# Side-chain edits in a minibinder against a KTSC domain-containing protein

The target is a KTSC domain-containing protein.

Target sequence: MANILVTSYYSRWDLKEHKGRIAMYDSSNQLIENHLFSDPAEFQAVVSMLRNEKPLWYDTQVQHLRTGSEPVGEGENRMHEGV

Starting binder sequence: DELYEIERALDALDPIKARLKREVRNAPDPNSPETRRKRAMYRRVMQMMDILVRMERRLARLLAEANHNQ

Predicted structure:
């Protein structure tokens, strides 16, 4: 359908069944995706995008999560500069 | 226990949701009555899943609060 701004999410990893679930919501608080993950690395990567990326877009047609333009390396390895 | 049952219900809906999404995406005529019915059913399944997720979130929060207060 469309490229939709992700405004909130819910995530849960089931340690007993070894599955993760992520629900994503738009600005109207409507569910735009509910995805079941069996690969813990994939689950972690998606949670990381949801935690760290603003804006984050979900393309419902091709099922892609996409970032906006993000600067690379900002704040990284700055401890010697007295952050 | 109720959290387990909610997640089992979500698991049961997962293949139904996936099938409907795939069939709508691959439909030869996206405007046919059959495809329109599948889109409507997909929306209803998504609504059911949203209700279940919200129930899961609320119950998990309430149980955490009850354990904290003991």
């Amino acid at each position: 359908m469309a490229n939709i701004l992700v405004t909130s999410y819910y995530s849960r990893w089931d340690l007993k069944e070894h599955k993760g679930r992520i629900a994503m919501y738009d600005s109207s608080n409507q569910l735009i995706e509910n995805h079941l993950f069996s690969d813990p690395a994939e689950f972690q990567a998606v949670v990381s995008m949801l935690r760290n990326e603003k804006p984050l877009w979900y393309d419902t047609q091709v099922q892609h999560l996409r970032t906006g333009s993000e600067p690379v390396g900002e704040g990284e390895n700055r401890m010697h500069e007295g952050v | 226990d109720e959290l387990y049952e909610i997640e089992r219900a979500l698991d049961a809906l997962d293949p139904i949701k996936a099938r409907l999404k795939r069939e709508v995406r691959n439909a030869p005529d996206p405007n046919s009555p059959e495809t329109r019915r599948k889109r409507a059913m997909y929306r209803r399944v998504m609504q059911m899943m949203d209700i279940l997720v919200r129930m899961e979130r609320r119950l998990a929060r309430l149980l955490a609060e009850a354990n904290h207060n003991q």

Every structure and every change in binding described here comes from prediction, not measurement.

## Around target E33, N34 and Q63

The first candidate puts K17R into the starting binder, our initial template, and ranks worse. Binder K17, on helix 1, forms a salt bridge with target E33 and a hydrogen bond to the backbone of target N34. Arginine keeps the charge, and its broader tip may fit that spot poorly, but the modelled pose is too uncertain to tell. K17 stays.

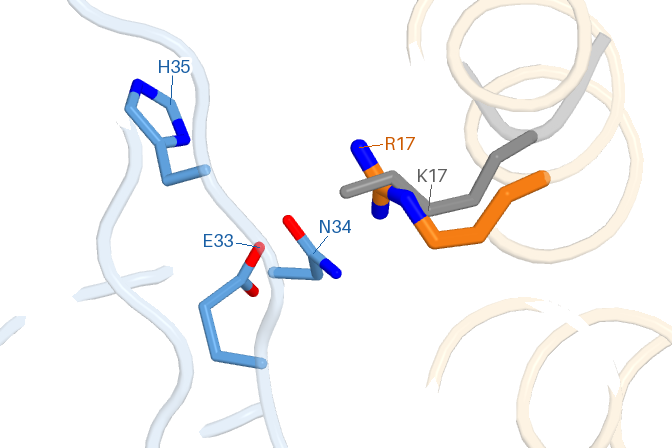
Binder edit K17R beside target E33, N34 and H35, with the old side chain in gray, the new one in orange and target residues in blue. Each close-up shows one of several predicted models, with close polar atoms joined by dashes; the text follows the consensus of the predictions, so the two can differ.

With M49N+V53T on helix 2, predicted binding is weaker. In the template, binder M49 rests against target N34, and binder V53 against target Y10 and A23. Both replacements are more polar, which plausibly costs nonpolar packing. The candidate cannot be placed reliably and neither edit is tested alone, so the blame is unassigned and both are dropped.

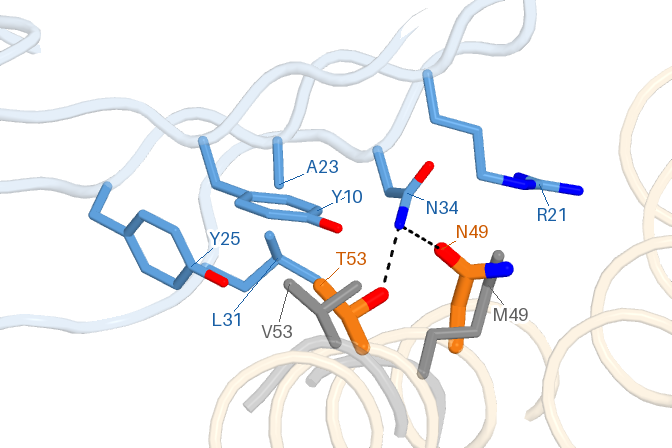
Binder edits M49N+V53T with target Y10, A23, L31 and N34.

K21S comes out ahead in the prediction and becomes the template. Binder K21 donates a hydrogen bond to the backbone of target T60, whereas serine only grazes target Q63. One turn along helix 1, however, binder R25 gains packing and a backbone hydrogen bond with target Q61. Removing a long, positive neighbour may let that arginine settle.

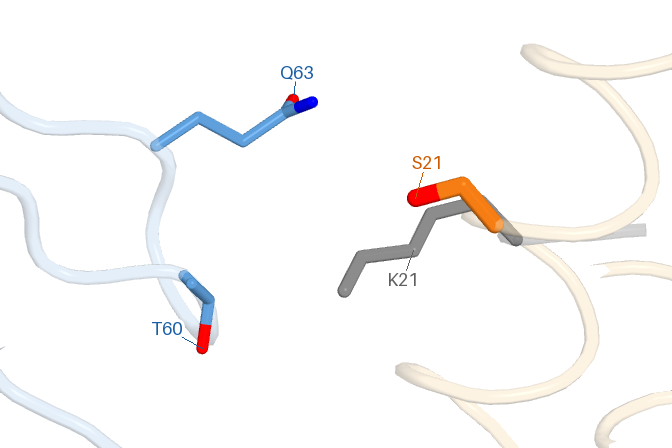
Binder edit K21S near target T60 and Q63.

## Target K19 and R21, and the tyrosines Y10 and Y25

D11E strengthens predicted binding and is carried forward. Binder D11 pairs with both target K19 and R21; glutamate keeps the K19 salt bridge and lies against target L36. Its extra methylene seems to suit a patch where charge adjoins a hydrophobic side chain, even though packing is lost between binder E7 and target R12, and between binder D14 and target L36.

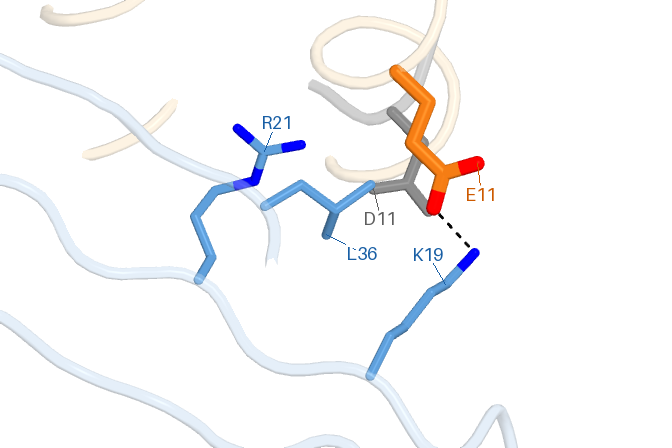
Binder edit D11E with target K19, R21 and L36.

The pair D14W+R57W ranks far worse and is discarded. In the template, binder D14 makes a salt bridge with target R21, and binder R57 leans on target Y10. Replacing that small acid with an indole removes the charge pair and could crowd the interface, but there is no trustworthy pose, and either edit might contribute.

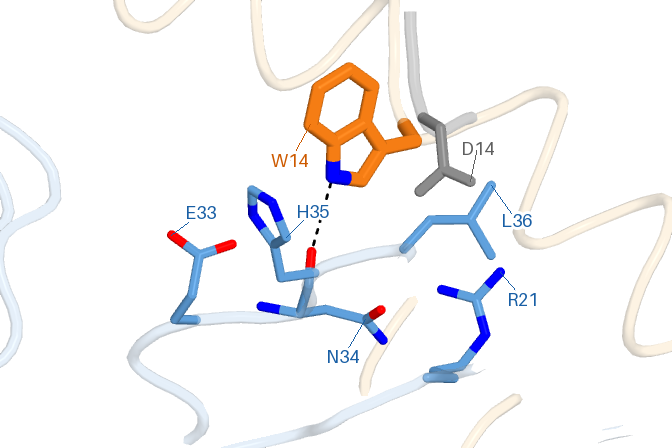
Binder edit D14W among target R21, N34 and L36.

R54V leaves predicted binding about level, so the template is unchanged. Binder R54 lies against target Y25 and hydrogen-bonds to target N29, including its backbone. Valine makes no lasting contact, while binder D50 picks up packing on target Y25. Either that compensates, or the arginine's bonds to this loop are worth little.

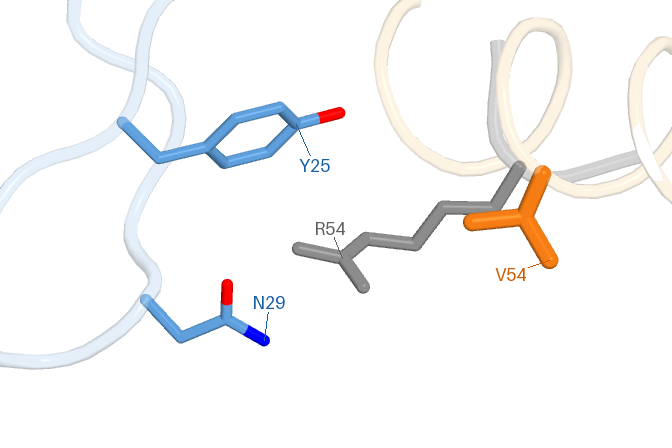
Binder edit R54V near target Y25 and N29.

For E11R+R57W the ranking is about the same, and neither edit is kept. Binder R11 swaps the salt bridge with target K19 for one with target E17 and packs along K19 and L36, but approaches the like charge of target R21. Binder Y4 gains a hydrogen bond to target E17, and binder W57 meets target Y10 as arginine does. Gains and costs may cancel. Tolerance of R57W here suggests that D14W drives the earlier drop.

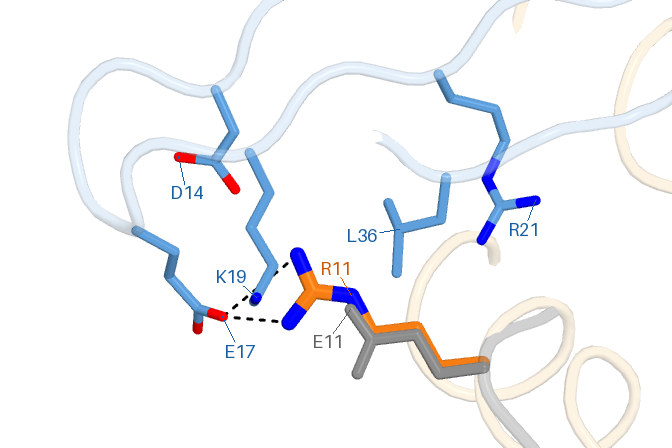
Binder edit E11R with target E17, K19, R21 and L36.

## Along helix 1, from target R12 to Q63

E7F ranks better and joins the template. Binder E7 has salt bridges to target R12 and R21; phenylalanine gives up both and rests on R12. An aromatic face can pair well with arginine's flat, cationic group. Binder Y4 also gains a hydrogen bond to target D14 and packing against target D14 and E17, so part of the benefit may be indirect.

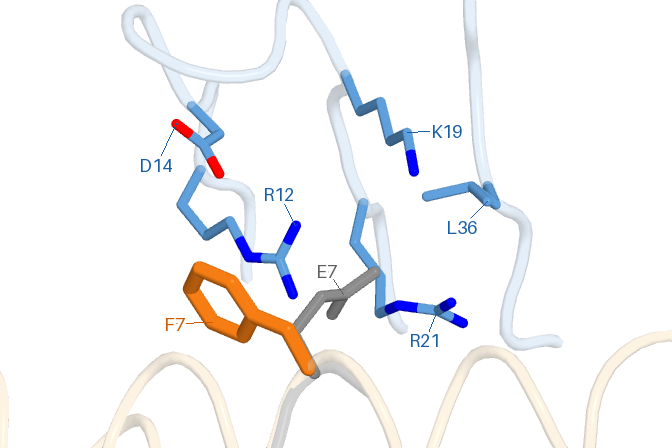
Binder edit E7F with target R12, D14 and R21.

S21R makes no real difference to the prediction. Where serine only brushes target Q63, the new arginine packs against it, hydrogen-bonds to it and forms a salt bridge with target E33. Binder R25, though, loses its backbone hydrogen bond with target Q61. As with lysine, a long cation here seems to make its contacts at its neighbour's expense. Serine stays.

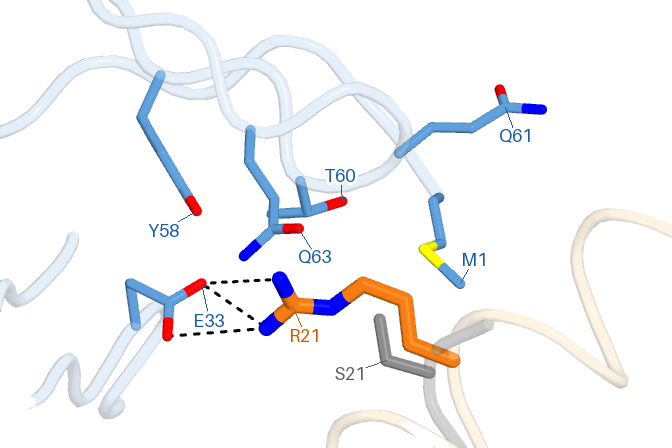
Binder edit S21R with target E33, Q61 and Q63.

Predicted binding is much weaker with E11D+R57K, which is set aside. Binder D11 bridges target K19 and R21 again, leaving target L36 to binder D14, and binder K57 maintains contact with target Y10. Hydrogen bonds disappear between binder R25 and target Q61, and between binder D50 and target Y25. These scattered losses suggest a shift in how the binder sits, which cannot be pinned on either edit.

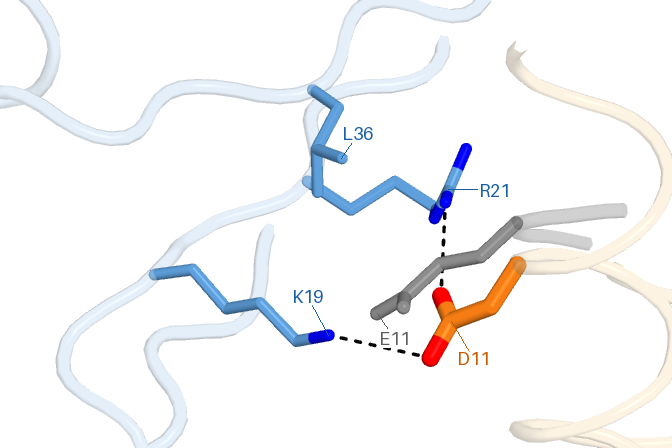
Binder edit E11D beside target K19, R21 and L36.

On its own, D14E falls far behind in the prediction, so binder D14 is retained. Glutamate preserves the salt bridge to target R21 and adds contact with target L36, while binder Y4 slips off target E17. That hardly explains so large a drop. Taken with the tryptophan candidate, it suggests that this position prefers a short side chain.

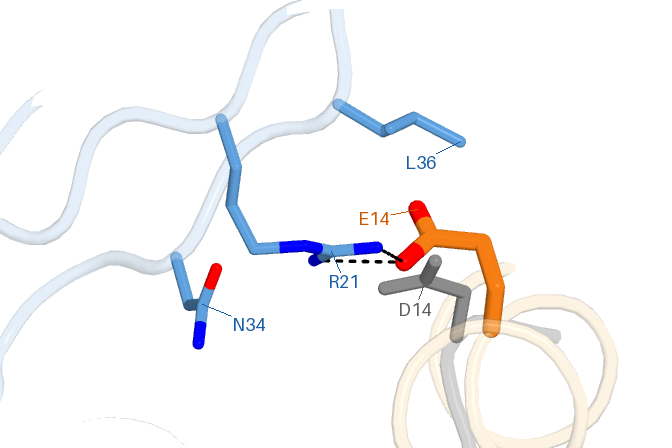
Binder edit D14E with target R21, N34 and L36.

## The strands under helix 2 and the surface around target E17

M46W ranks much worse and is not kept. Tryptophan touches the same target residues as binder M46, namely L31, I32 and E33. Binder D14 gains packing on target L36 and binder R57 on target Y25, but binder Y4 loses its hold on target D14 and E17. The rigid ring may tilt the binder where flexible methionine conforms to the surface.

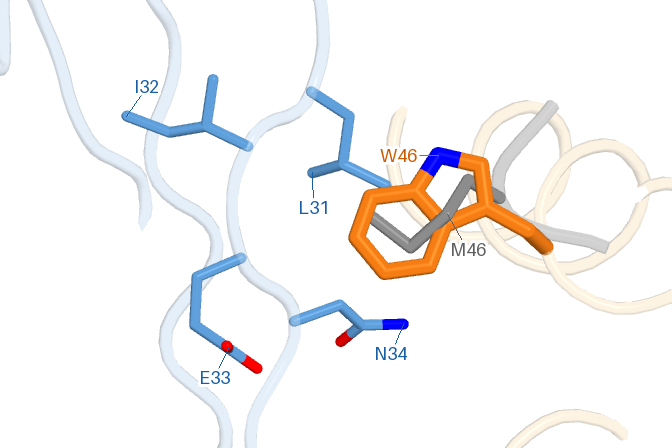
Binder edit M46W against target L31, I32 and E33.

R57Y roughly ties with the template and is left out. Tyrosine lies on target Y10 as binder R57 does, while binder V53 loses touch with target A23. An aromatic ring here appears to offer no net advantage over arginine.

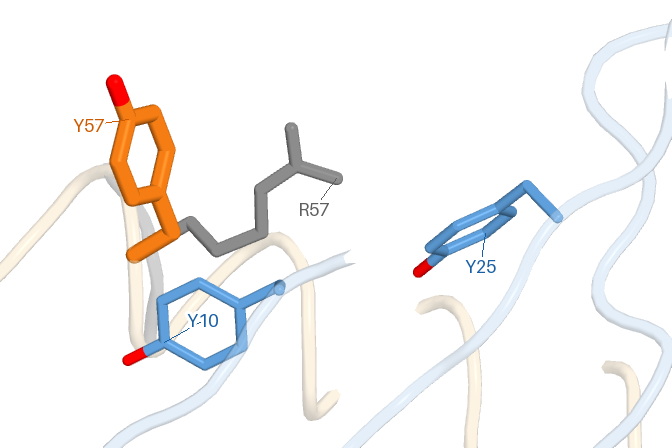
Binder edit R57Y beside target Y10 and Y25.

Near the start of helix 1, Y4L weakens predicted binding. Binder Y4 hydrogen-bonds to target D14 and packs against both it and target E17, whereas leucine finds no stable partner. This acidic patch probably favors tyrosine's reach and hydroxyl group, and Y4 remains.

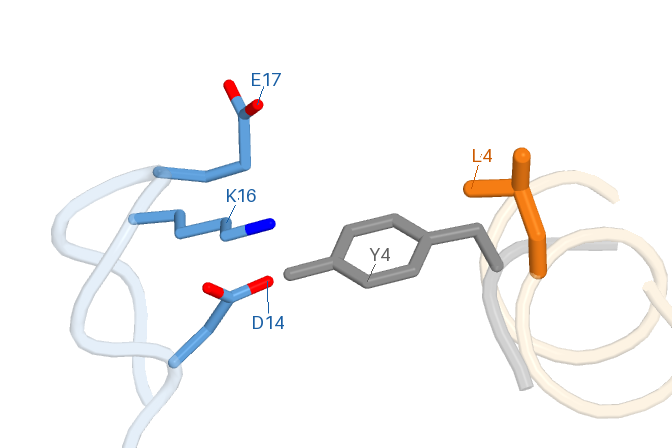
Binder edit Y4L near target D14, K16 and E17.

V53L+R57M comes out ahead in the prediction, and both edits enter the template. Binder V53 touches target Y10 and A23; leucine leaves Y10 and spreads across target R21, A23, L31 and N34. Binder M57 keeps arginine's contact with target Y10 and adds Y25, while binder M49 loses target N34. Broader nonpolar coverage of the strands is a likely explanation, though the credit belongs to the pair.

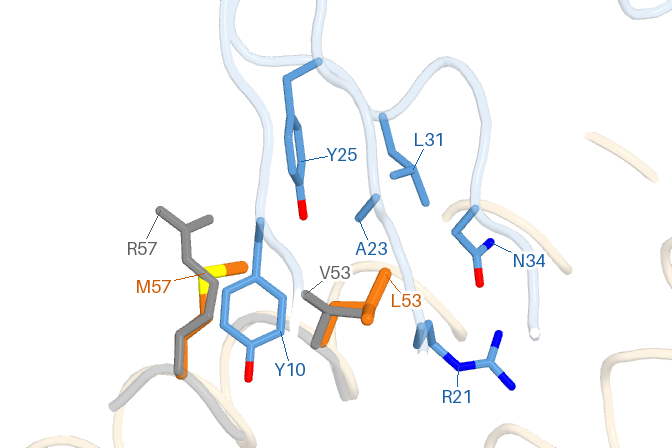
Binder edits V53L+R57M with target Y10, R21, A23, Y25, L31 and N34.

Applied alone to this template, E11D ranks worse, so glutamate stays. Aspartate regains the salt bridge with target R21 but again cedes target L36 to binder D14, and binder M46 loses contact with target I32. This agrees with the D11E result: reaching L36 from binder position 11 seems to matter more than an added charge pair.

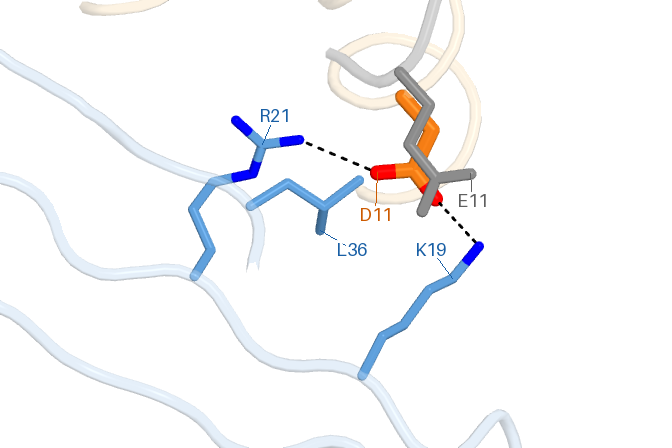
Binder edit E11D with target K19, R21 and L36.

## The whole interface

The best design overall carries E7F+D11E+K21S+V53L+R57M. It ranks far better than the start, and its interface is predicted with confidence.

Final binder sequence: DELYEIFRALEALDPIKARLSREVRNAPDPNSPETRRKRAMYRRVMQMMDILLRMEMRLARLLAEANHNQ

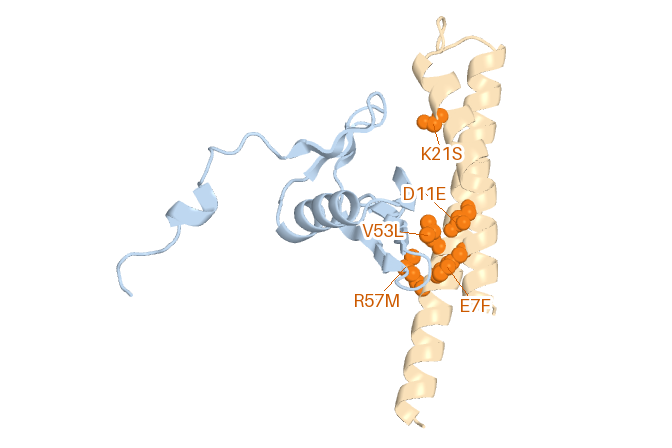
The final complex, with the target in pale blue, the binder in pale orange and side chains that differ from the start as orange spheres.

On binder helix 1, the predictions favor aromatic residues followed by charged ones of the appropriate length. Tyrosine at position 4 meets target D14 and E17, and phenylalanine at 7 rests on target R12. Glutamate at 11 spans target K19 and L36, aspartate at 14 pairs with target R21, and lysine at 17 engages target E33 and the N34 backbone. Serine suffices at 21, apparently leaving binder R25 free to reach target Q61 and Q63.

On helix 2, they favor adaptable nonpolar side chains: methionine at 46 over target L31 to E33, and leucine at 53 together with methionine at 57 over target A23, Y10 and Y25. Binder position 54 appears less demanding.

The predictions argue against larger residues at binder positions 14 and 46, aspartate at 11, arginine at 17, leucine at 4, and making 49 and 53 polar together. Although this target surface is rich in charge, they reward side-chain fit more consistently than extra salt bridges.